Biochemist: The target is a putative serine/arginine regulated nuclear matrix protein from Entamoeba.

Its sequence is: MFKGTSIEQDPHFSDKREKLKKSMTFPENFYQKVDFNKVNIEVMRAWITSKIIDILEVDDDILVNTIVGFIEENGNETDPRDLEIDLEAFLGDKTNEFVEELWGLCQMGEKSKDGIPECLKKAAEEREARKRRDKEKGGYQPKYRRTERSESRERNKKK

The starting nanobody, numbered sequentially along its chain, is: QLQLVESGGGLVQAGGSLRLSCTASGFTAIMGWFRQGPGKEREFVASILVRYGKTYYADSVKGRFTISRDNAKNTLYLQMNSLKSEDTAVYYCAANQGYVLGLFSLFGGYAYWGKGTRVTVSS

The predicted pose of the binder on its target:
């Protein structure tokens, strides 16, 4: 039985969560802490946003902000096992893949000098090189230029 | 400040039904119902993820209670059927304007609360 606000402060509630974590199987790297002072959180926010859109087919900025806020609030104590448990309500059967990839990227970012995962740098470089090759072949069409006021503003604020 | 106003409480015989309503004055991401019986701690009843319509229930009310929402009226409902004397409580509407991560965040940790509406189930 769950209690309202006191549920989260109930010692039995906290004990059940820790027992759940111990009973589940997680990738080995989930037990390694990440120093989030060394991770570029805005790069991670961009990646999380893109991935959430891919999974949910909706740009849910509330969910993105919640995930980033969890990392910022917990800092170096951020536990990806908590994310895997908690995000199941939103991401369903894609949860494990999402959290595993997120944590791996955070670890890569921690080891990078500028806090940006190296694989994301290489992916960005490849996309720019592909765009240049496509432009040189004459296959490039001018992108429809959408003003930031239209769809992006409605998504971010008015929404 | 987000305001939540409940209505629909009253006296009902065991086996009967009531529908509670809660009108929110602004945006909500998660809404829920809680209840507090005499001399008891407040307990979770049901909740809904507003954007997705996904619902959650305490075991004690599954199959008897249905949480729902009218987005146009910004109003949360709790349809209570097959009422029992142990359902007697003050029922509270609760909401958050964002998500709180935690396995049990859908069951607690709400920032905004109504003043409650009393439900009495007589035998």
């Amino acid at each position: 039985m769950f209690k309202g606000t006191s549920i989260e402060q109930d010692p039995h509630f906290s004990d059940k969560r820790e027992k759940l974590k111990k009973s589940m199987t997680f990738p080995e790297n989930f037990y390694q802490k990440v120093d989030f002072n060394k991770v570029n959180i805005e790069v991670m926010r961009a990646w999380i946003t893109s991935k959430i859109i891919d999974i949910l087919e909706v740009d849910d900025d509330i969910l993105v902000n919640t995930i980033v806020g969890f990392i910022e609030e917990n800092g170096n104590e951020t536990d990806p096992r908590d994310l895997e448990i908690d995000l199941e309500a939103f991401l369903g059967d894609k949860t494990n893949e999402f959290v595993e990839e997120l944590w791996g990227l955070c670890q890569m970012g921690e080891k990078s000098k500028d806090g940006i995962p190296e694989c994301l740098k290489k992916a960005a470089e490849e996309r720019e090189a592909r765009k240049r090759r496509d432009k040189e072949k004459g296959g490039y069409q001018p992108k429809y230029r959408r003003t930031e006021r239209s769809e992006s503003r409605e998504r971010n604020k008015k929404k | 400040q987000l305001q939540l106003v409940e209505s629909g409480g009253g006296l009902v015989q065991a086996g009967g039904s009531l529908r509670l309503s809660c009108t929110a004055s602004g945006f909500t991401a998660i809404m829920g119902w809680f209840r507090q019986g005499p001399g008891k701690e407040r307990e979770f009843v049901a909740s809904i993820l507003v954007r997705y319509g996904k619902t959650y229930y305490a075991d004690s009310v599954k199959g008897r209670f249905t949480i729902s929402r009218d987005n146009a009226k910004n109003t949360l409902y709790l349809q209570m059927n097959s009422l029992k004397s142990e359902d007697t409580a003050v029922y509270y509407c609760a909401a958050n304007q964002g998500y709180v991560l935690g396995l049990f965040s859908l069951f607690g940790g709400y920032a905004y609360w109504g003043k409650g509406t009393r439900v009495t189930v007589s035998s």

Structural biologist: All the structures and binding effects we discuss are computed predictions, and none is measured.

Biochemist: What happens on changing the binder's tyrosine 99 to lysine and serine 105 to arginine?

Structural biologist: Predicted affinity decreases sharply. In the parent, Tyr99 hydrogen bonds to the target's Asp60 and rests against its Ile62, Leu63, Thr66 and Phe90, while Ser105 only grazes target Glu8. The mutant cannot be placed reliably. Lysine probably suits that largely nonpolar patch poorly, though either replacement could contribute.

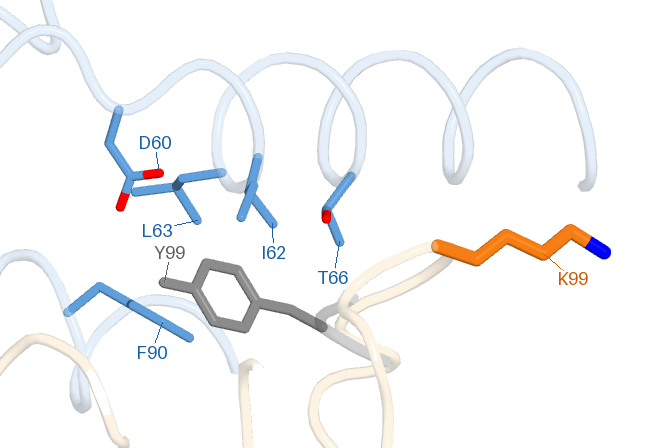
Tyrosine 99 to lysine is overlaid on the parent's pose, with the old side chain gray, the new orange, and target residues including Asp60 and Phe90 blue. Throughout, dashed lines are the polar contacts of just the one model drawn; the text counts only contacts that most of the models share.

Biochemist: And tyrosine 99 to tryptophan?

Structural biologist: It is predicted to bind worse, and its position is uncertain. Tryptophan is aromatic but bulkier and lacks the hydroxyl, so it may be unable to both fit the patch and bond to target Asp60.

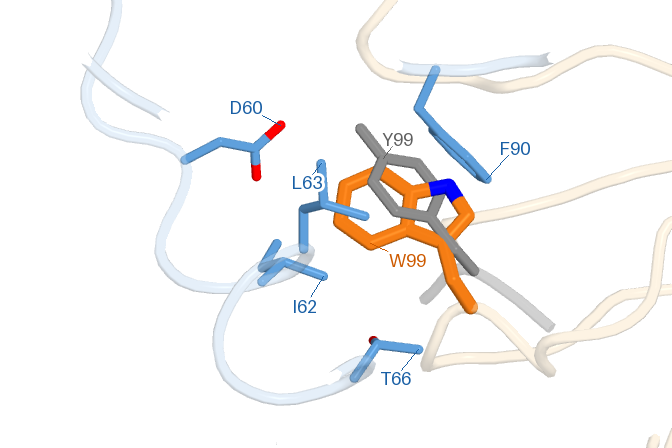
Tyrosine 99 to tryptophan is shown with target Asp60, Ile62, Leu63, Thr66 and Phe90.

Biochemist: What about tyrosine 99 to arginine?

Structural biologist: This mutant is predicted to bind far worse, with no dependable pose. Arginine could in principle pair with target Asp60, but charge seems a poor substitute for the ring's packing.

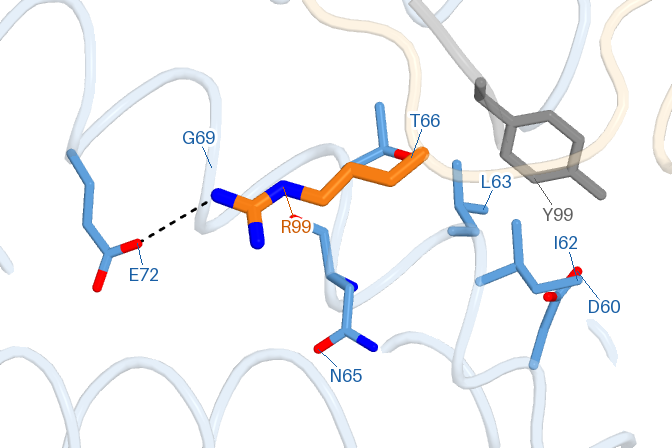
Tyrosine 99 to arginine appears with target residues including Asp60, Ile62 and Thr66.

Biochemist: How does leucine 101 to valine fare?

Structural biologist: Predicted affinity is about the same, so leucine stays. Leu101 contacts target Thr66, Phe70, Asp86 and Leu87; valine trades Leu87 for Leu83. The binder shifts, losing hydrogen bonds from its Tyr99 to Asp60 and its Leu103 backbone to Asp86. Even so, a smaller hydrophobic residue appears tolerated.

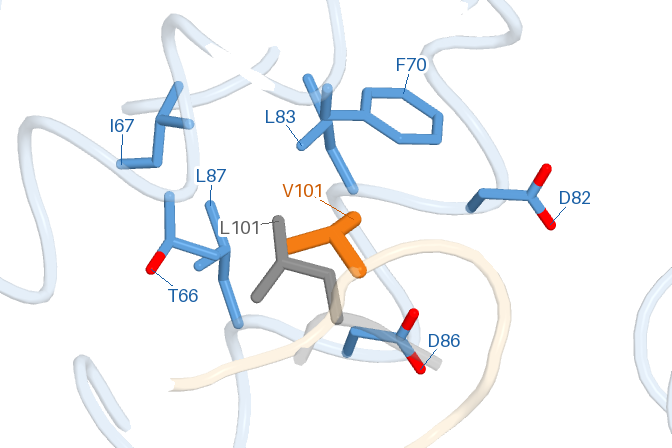
Leucine 101 to valine is shown with target residues including Thr66, Phe70, Leu83 and Leu87.

Biochemist: Suppose we combine leucine 49 to phenylalanine, tyrosine 99 to arginine, leucine 103 to histidine and phenylalanine 107 to threonine?

Structural biologist: Predicted affinity decreases greatly, and no clear pose emerges. In the parent, Leu49 lies against target Phe90, the Leu103 backbone bonds to target Asp86, and Phe107 brushes target Phe2 and Ile7. Arg99 is very damaging alone, so it could mask whatever the others do.

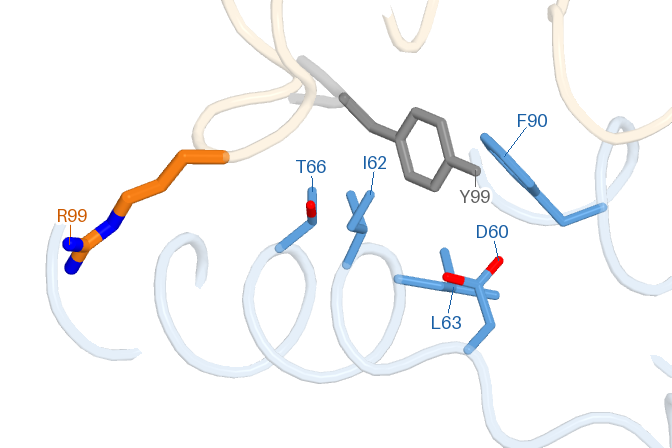
Tyrosine 99 to arginine is overlaid on the parent's pose near target Asp60, Ile62 and Phe90.

Biochemist: What does phenylalanine 27 to isoleucine do?

Structural biologist: The mutant is predicted to bind worse. Phe27 leans on target Ile62, and the shorter, branched isoleucine may not reach it, although the new pose is too uncertain to tell.

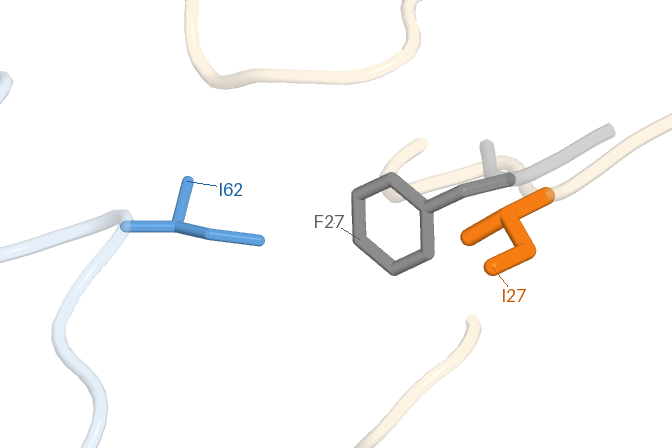
Phenylalanine 27 to isoleucine is shown with target Ile62.

Biochemist: And tyrosine 99 to glutamate with glycine 102 to alanine?

Structural biologist: That pair is predicted to bind much worse, without a trustworthy pose. Glutamate removes the ring and may be repelled by target Asp60. The binder's Gly102 backbone bonds to target Asp86, which an added methyl might disturb, but the effects cannot be separated.

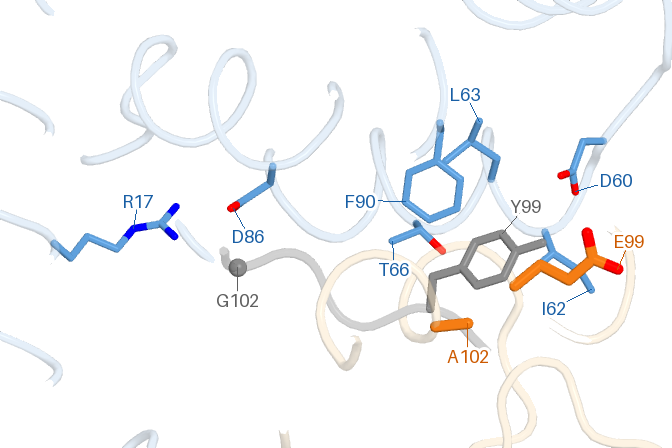
Tyrosine 99 to glutamate and glycine 102 to alanine are overlaid on the parent's pose near target Asp60, Asp86 and Phe90.

Biochemist: What of arginine 51 to serine, glycine 102 to alanine, phenylalanine 104 to lysine and phenylalanine 107 to tyrosine?

Structural biologist: There is a large decrease in predicted affinity, and the binder's placement is unresolved. Serine cannot keep Arg51's salt bridge to target Asp60, and lysine replaces a ring resting on target Phe13. Either could matter, as could altering Gly102 or the lightly engaged Phe107.

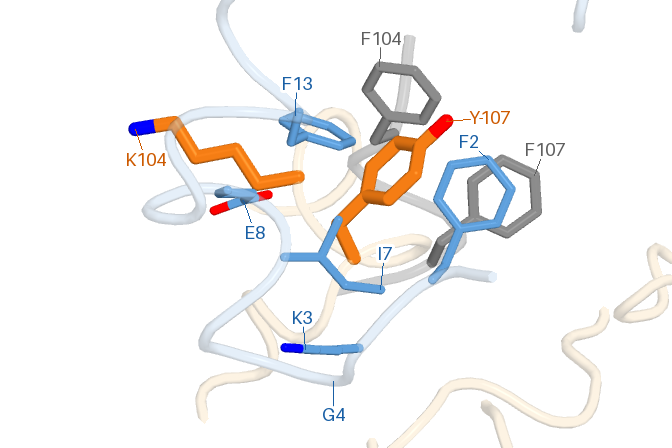
Phenylalanine 107 to tyrosine and phenylalanine 104 to lysine are overlaid on the parent's pose near target Phe2, Ile7 and Phe13.

Biochemist: How about leucine 103 to serine with phenylalanine 107 to tyrosine?

Structural biologist: Predicted affinity hardly changes, and the parent stays. The binder moves, and Ser103 only skims target Phe13, Arg17 and Asp86, without the earlier backbone bond. Tyr107 makes no lasting contact. Neither original side chain seems essential.

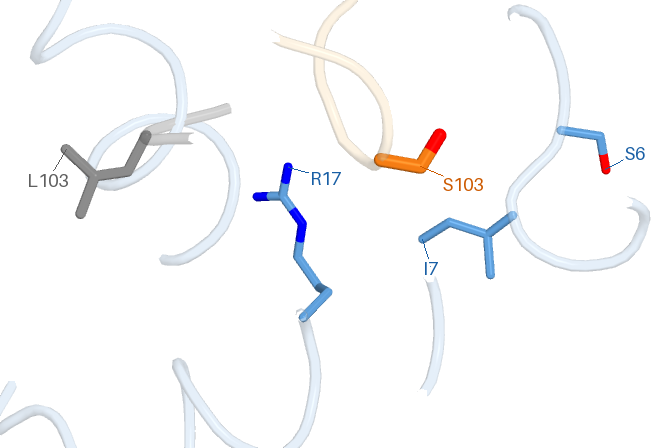
Leucine 103 to serine is shown with target Ser6, Ile7 and Arg17, the parent overlaid on the mutant's pose.

Biochemist: What comes of alanine 29 to leucine?

Structural biologist: Predicted affinity increases, and this mutant becomes the parent. Ala29 has no consistent contact, whereas leucine reaches target Ile62, plausibly covering more of its hydrophobic surface. The binder's Tyr99 also gains packing against target Asp60.

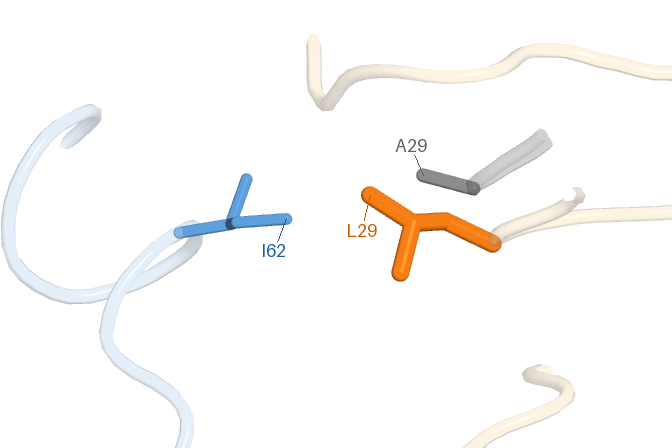
Alanine 29 to leucine is shown with target Ile62.

Biochemist: And valine 100 to lysine, leucine 103 to tyrosine, leucine 106 to serine and phenylalanine 107 to arginine?

Structural biologist: This mutant is predicted to bind far better, so all four carry forward. Where Leu103 just brushes target Arg17 and Asp86, Tyr103 lies along the target's Asp10, Pro11 and His12 and hydrogen bonds to Asp10. Arg107 replaces an unengaged phenylalanine with a salt bridge and backbone hydrogen bond to target Glu8. Ser106 gives up leucine's packing on target Ala89 and grazes Glu8 and Pro11, while position 100 has no stable contact either way.

The pose shifts too. The binder's Lys54 gains a salt bridge to target Glu88 and packing on Ala89, its Tyr52 trades target Val58 for Phe90, and its Arg51 loses packing on target Asp60 and a salt bridge to Asp61. Polar partners for the acidic loop around target Glu8 and Asp10 may explain the gain, but no single replacement can take the credit.

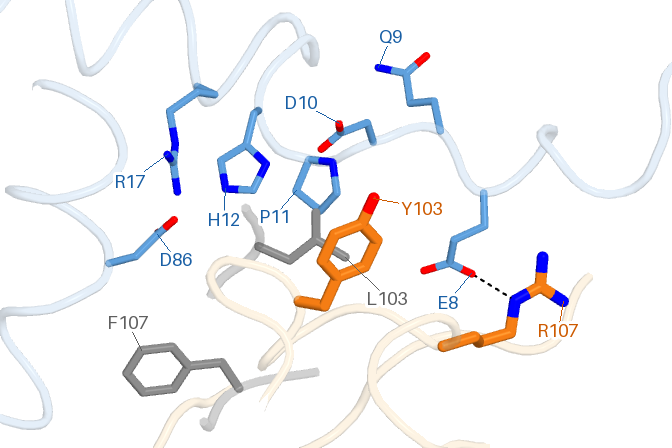
Leucine 103 to tyrosine and phenylalanine 107 to arginine appear with target residues including Glu8, Asp10, Pro11 and His12.

Biochemist: What happens with tyrosine 99 to glutamate and leucine 101 to isoleucine?

Structural biologist: Predicted affinity decreases steeply, leaving no reliable pose. The parent's Tyr99 covers target Ile62, Thr66 and Phe90, while its Leu101 meets target Thr66, Phe70, Asp86 and Leu87 and bonds through its backbone to His12. A charge in place of the ring is the likelier cause, though isoleucine's different branching could contribute.

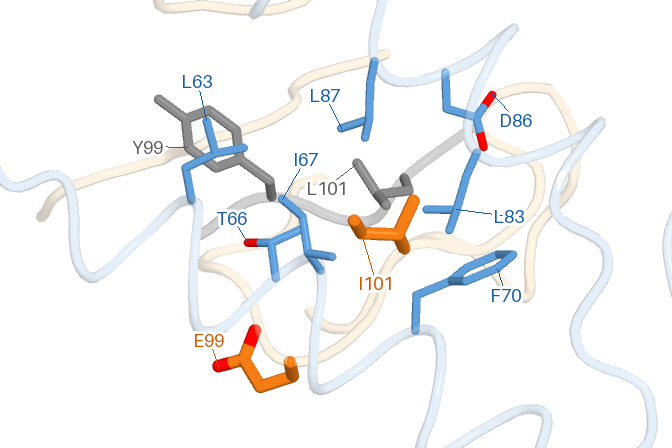
Leucine 101 to isoleucine and tyrosine 99 to glutamate appear with target residues including Leu63, Thr66 and Phe70.

Biochemist: And tyrosine 52 to arginine with arginine 107 to phenylalanine?

Structural biologist: The pair is predicted to bind far worse. Tyr52 contacts target Leu56 and Phe90 and hydrogen bonds to Asp60; arginine keeps only Phe90, adding a bond to its backbone. Phe107 loses the interactions with target Glu8, and the binder's Tyr103 stops packing against Asp10. Losses at either site could be responsible.

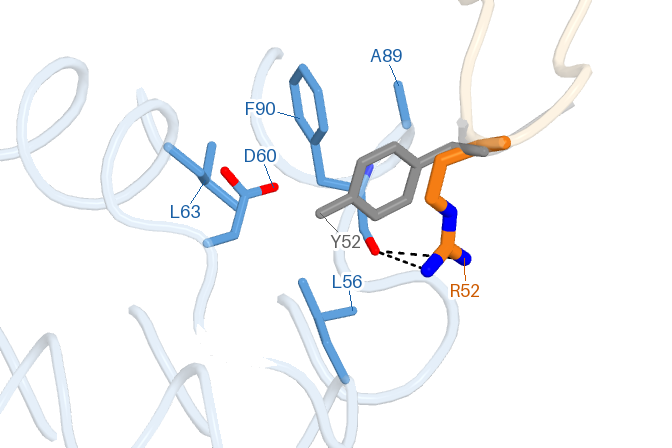
Tyrosine 52 to arginine is shown with target residues including Leu56, Asp60 and Phe90.

Biochemist: What about alanine 111 to aspartate?

Structural biologist: Predicted affinity decreases greatly, and the pose becomes uncertain. Ala111 has no persistent contact with the target, so contacts do not explain this result.

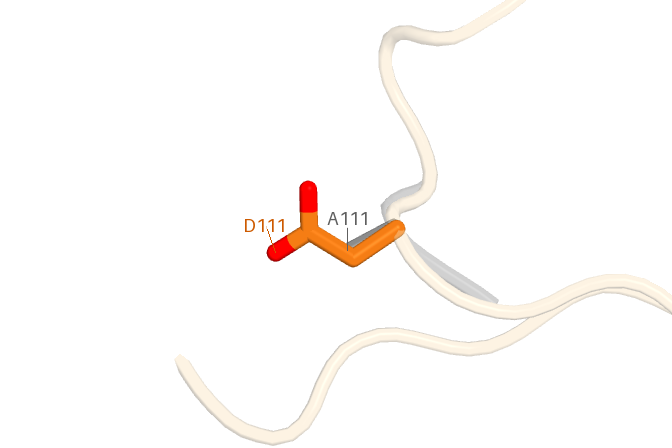
Alanine 111 to aspartate is overlaid on the parent's pose, with no target residue near enough to draw.

Biochemist: How do tyrosine 52 to methionine, lysine 54 to histidine, tyrosine 99 to methionine and glycine 108 to tryptophan fare together?

Structural biologist: The mutant is predicted to bind much worse and cannot be positioned with confidence. It removes two rings that contact target Phe90 and the lysine paired with target Glu88, and adds bulk where Gly108 skims target Glu8. Flexible methionines may replace flat rings poorly, but no cause is isolated.

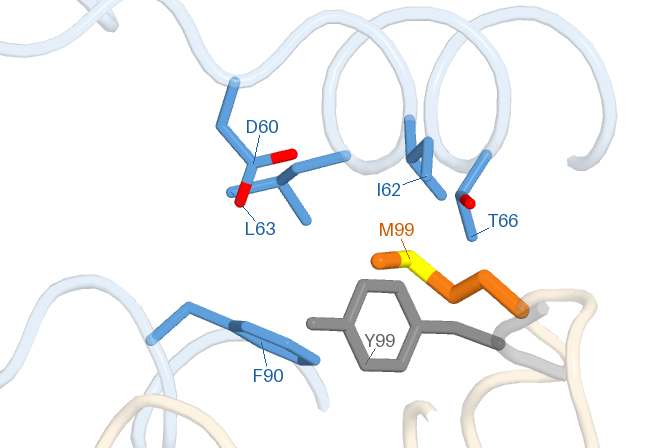
Tyrosine 99 to methionine is overlaid on the parent's pose near target Ile62, Thr66 and Phe90.

Biochemist: And lysine 54 to serine with glycine 98 to glutamine?

Structural biologist: It is predicted to bind better, and both replacements are kept. Ser54 gives up the salt bridge to target Glu88 but stays against Ala89 and hydrogen bonds to its backbone. Position 98 makes no regular contact before or after. The binder's Leu49 gains packing on target Ala89, and its Gly108 backbone bonds to target Glu8. The small serine may allow a closer fit, though Gln98 could help by shaping its loop.

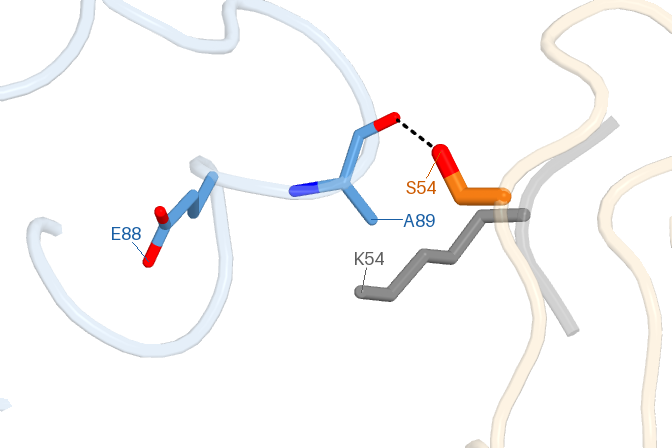
Lysine 54 to serine is shown with target Glu88 and Ala89.

Biochemist: Which design is best overall?

Structural biologist: That one, which is predicted to bind far better than the start, with a confidently modelled interface. It carries Leu29, Ser54, Gln98, Lys100, Tyr103, Ser106 and Arg107.

Its sequence is: QLQLVESGGGLVQAGGSLRLSCTASGFTLIMGWFRQGPGKEREFVASILVRYGSTYYADSVKGRFTISRDNAKNTLYLQMNSLKSEDTAVYYCAANQQYKLGYFSSRGGYAYWGKGTRVTVSS

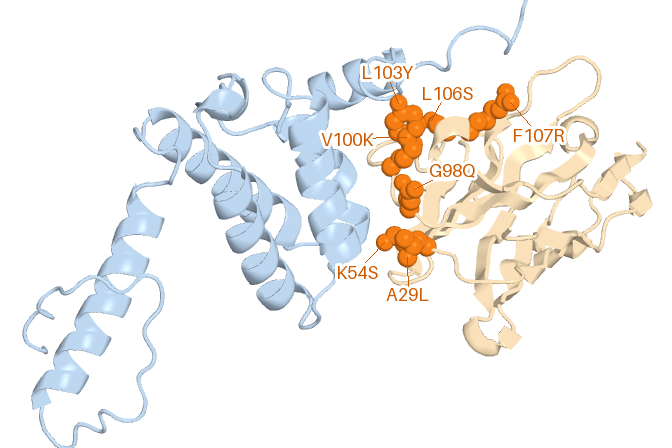
The final complex shows the target in pale blue and the binder in pale orange, with side chains that differ from the start as orange spheres.

Biochemist: So what does this target want from a binder?

Structural biologist: The predictions favor aromatic and aliphatic side chains against its helices: the binder's Tyr99 on target Ile62, Thr66 and Phe90, its Tyr52 and Leu49 also on Phe90, its Leu29 on Ile62, and leucine or valine at 101 against Phe70. Around these, they favor polar partners: the binder's Arg51 and Tyr52 for target Asp60, its Ser54 for the Ala89 backbone, its Tyr103 for Asp10, and its Gly102 and Gly108 backbones for Asp86 and Glu8. Arg107 is retained, though its salt bridge is not among the final contacts, and several of these preferences rest on combined replacements.

They disfavor replacing the binder's Tyr99, especially with a charged residue, putting isoleucine at 27 or aspartate at 111, and combining Arg52 with Phe107.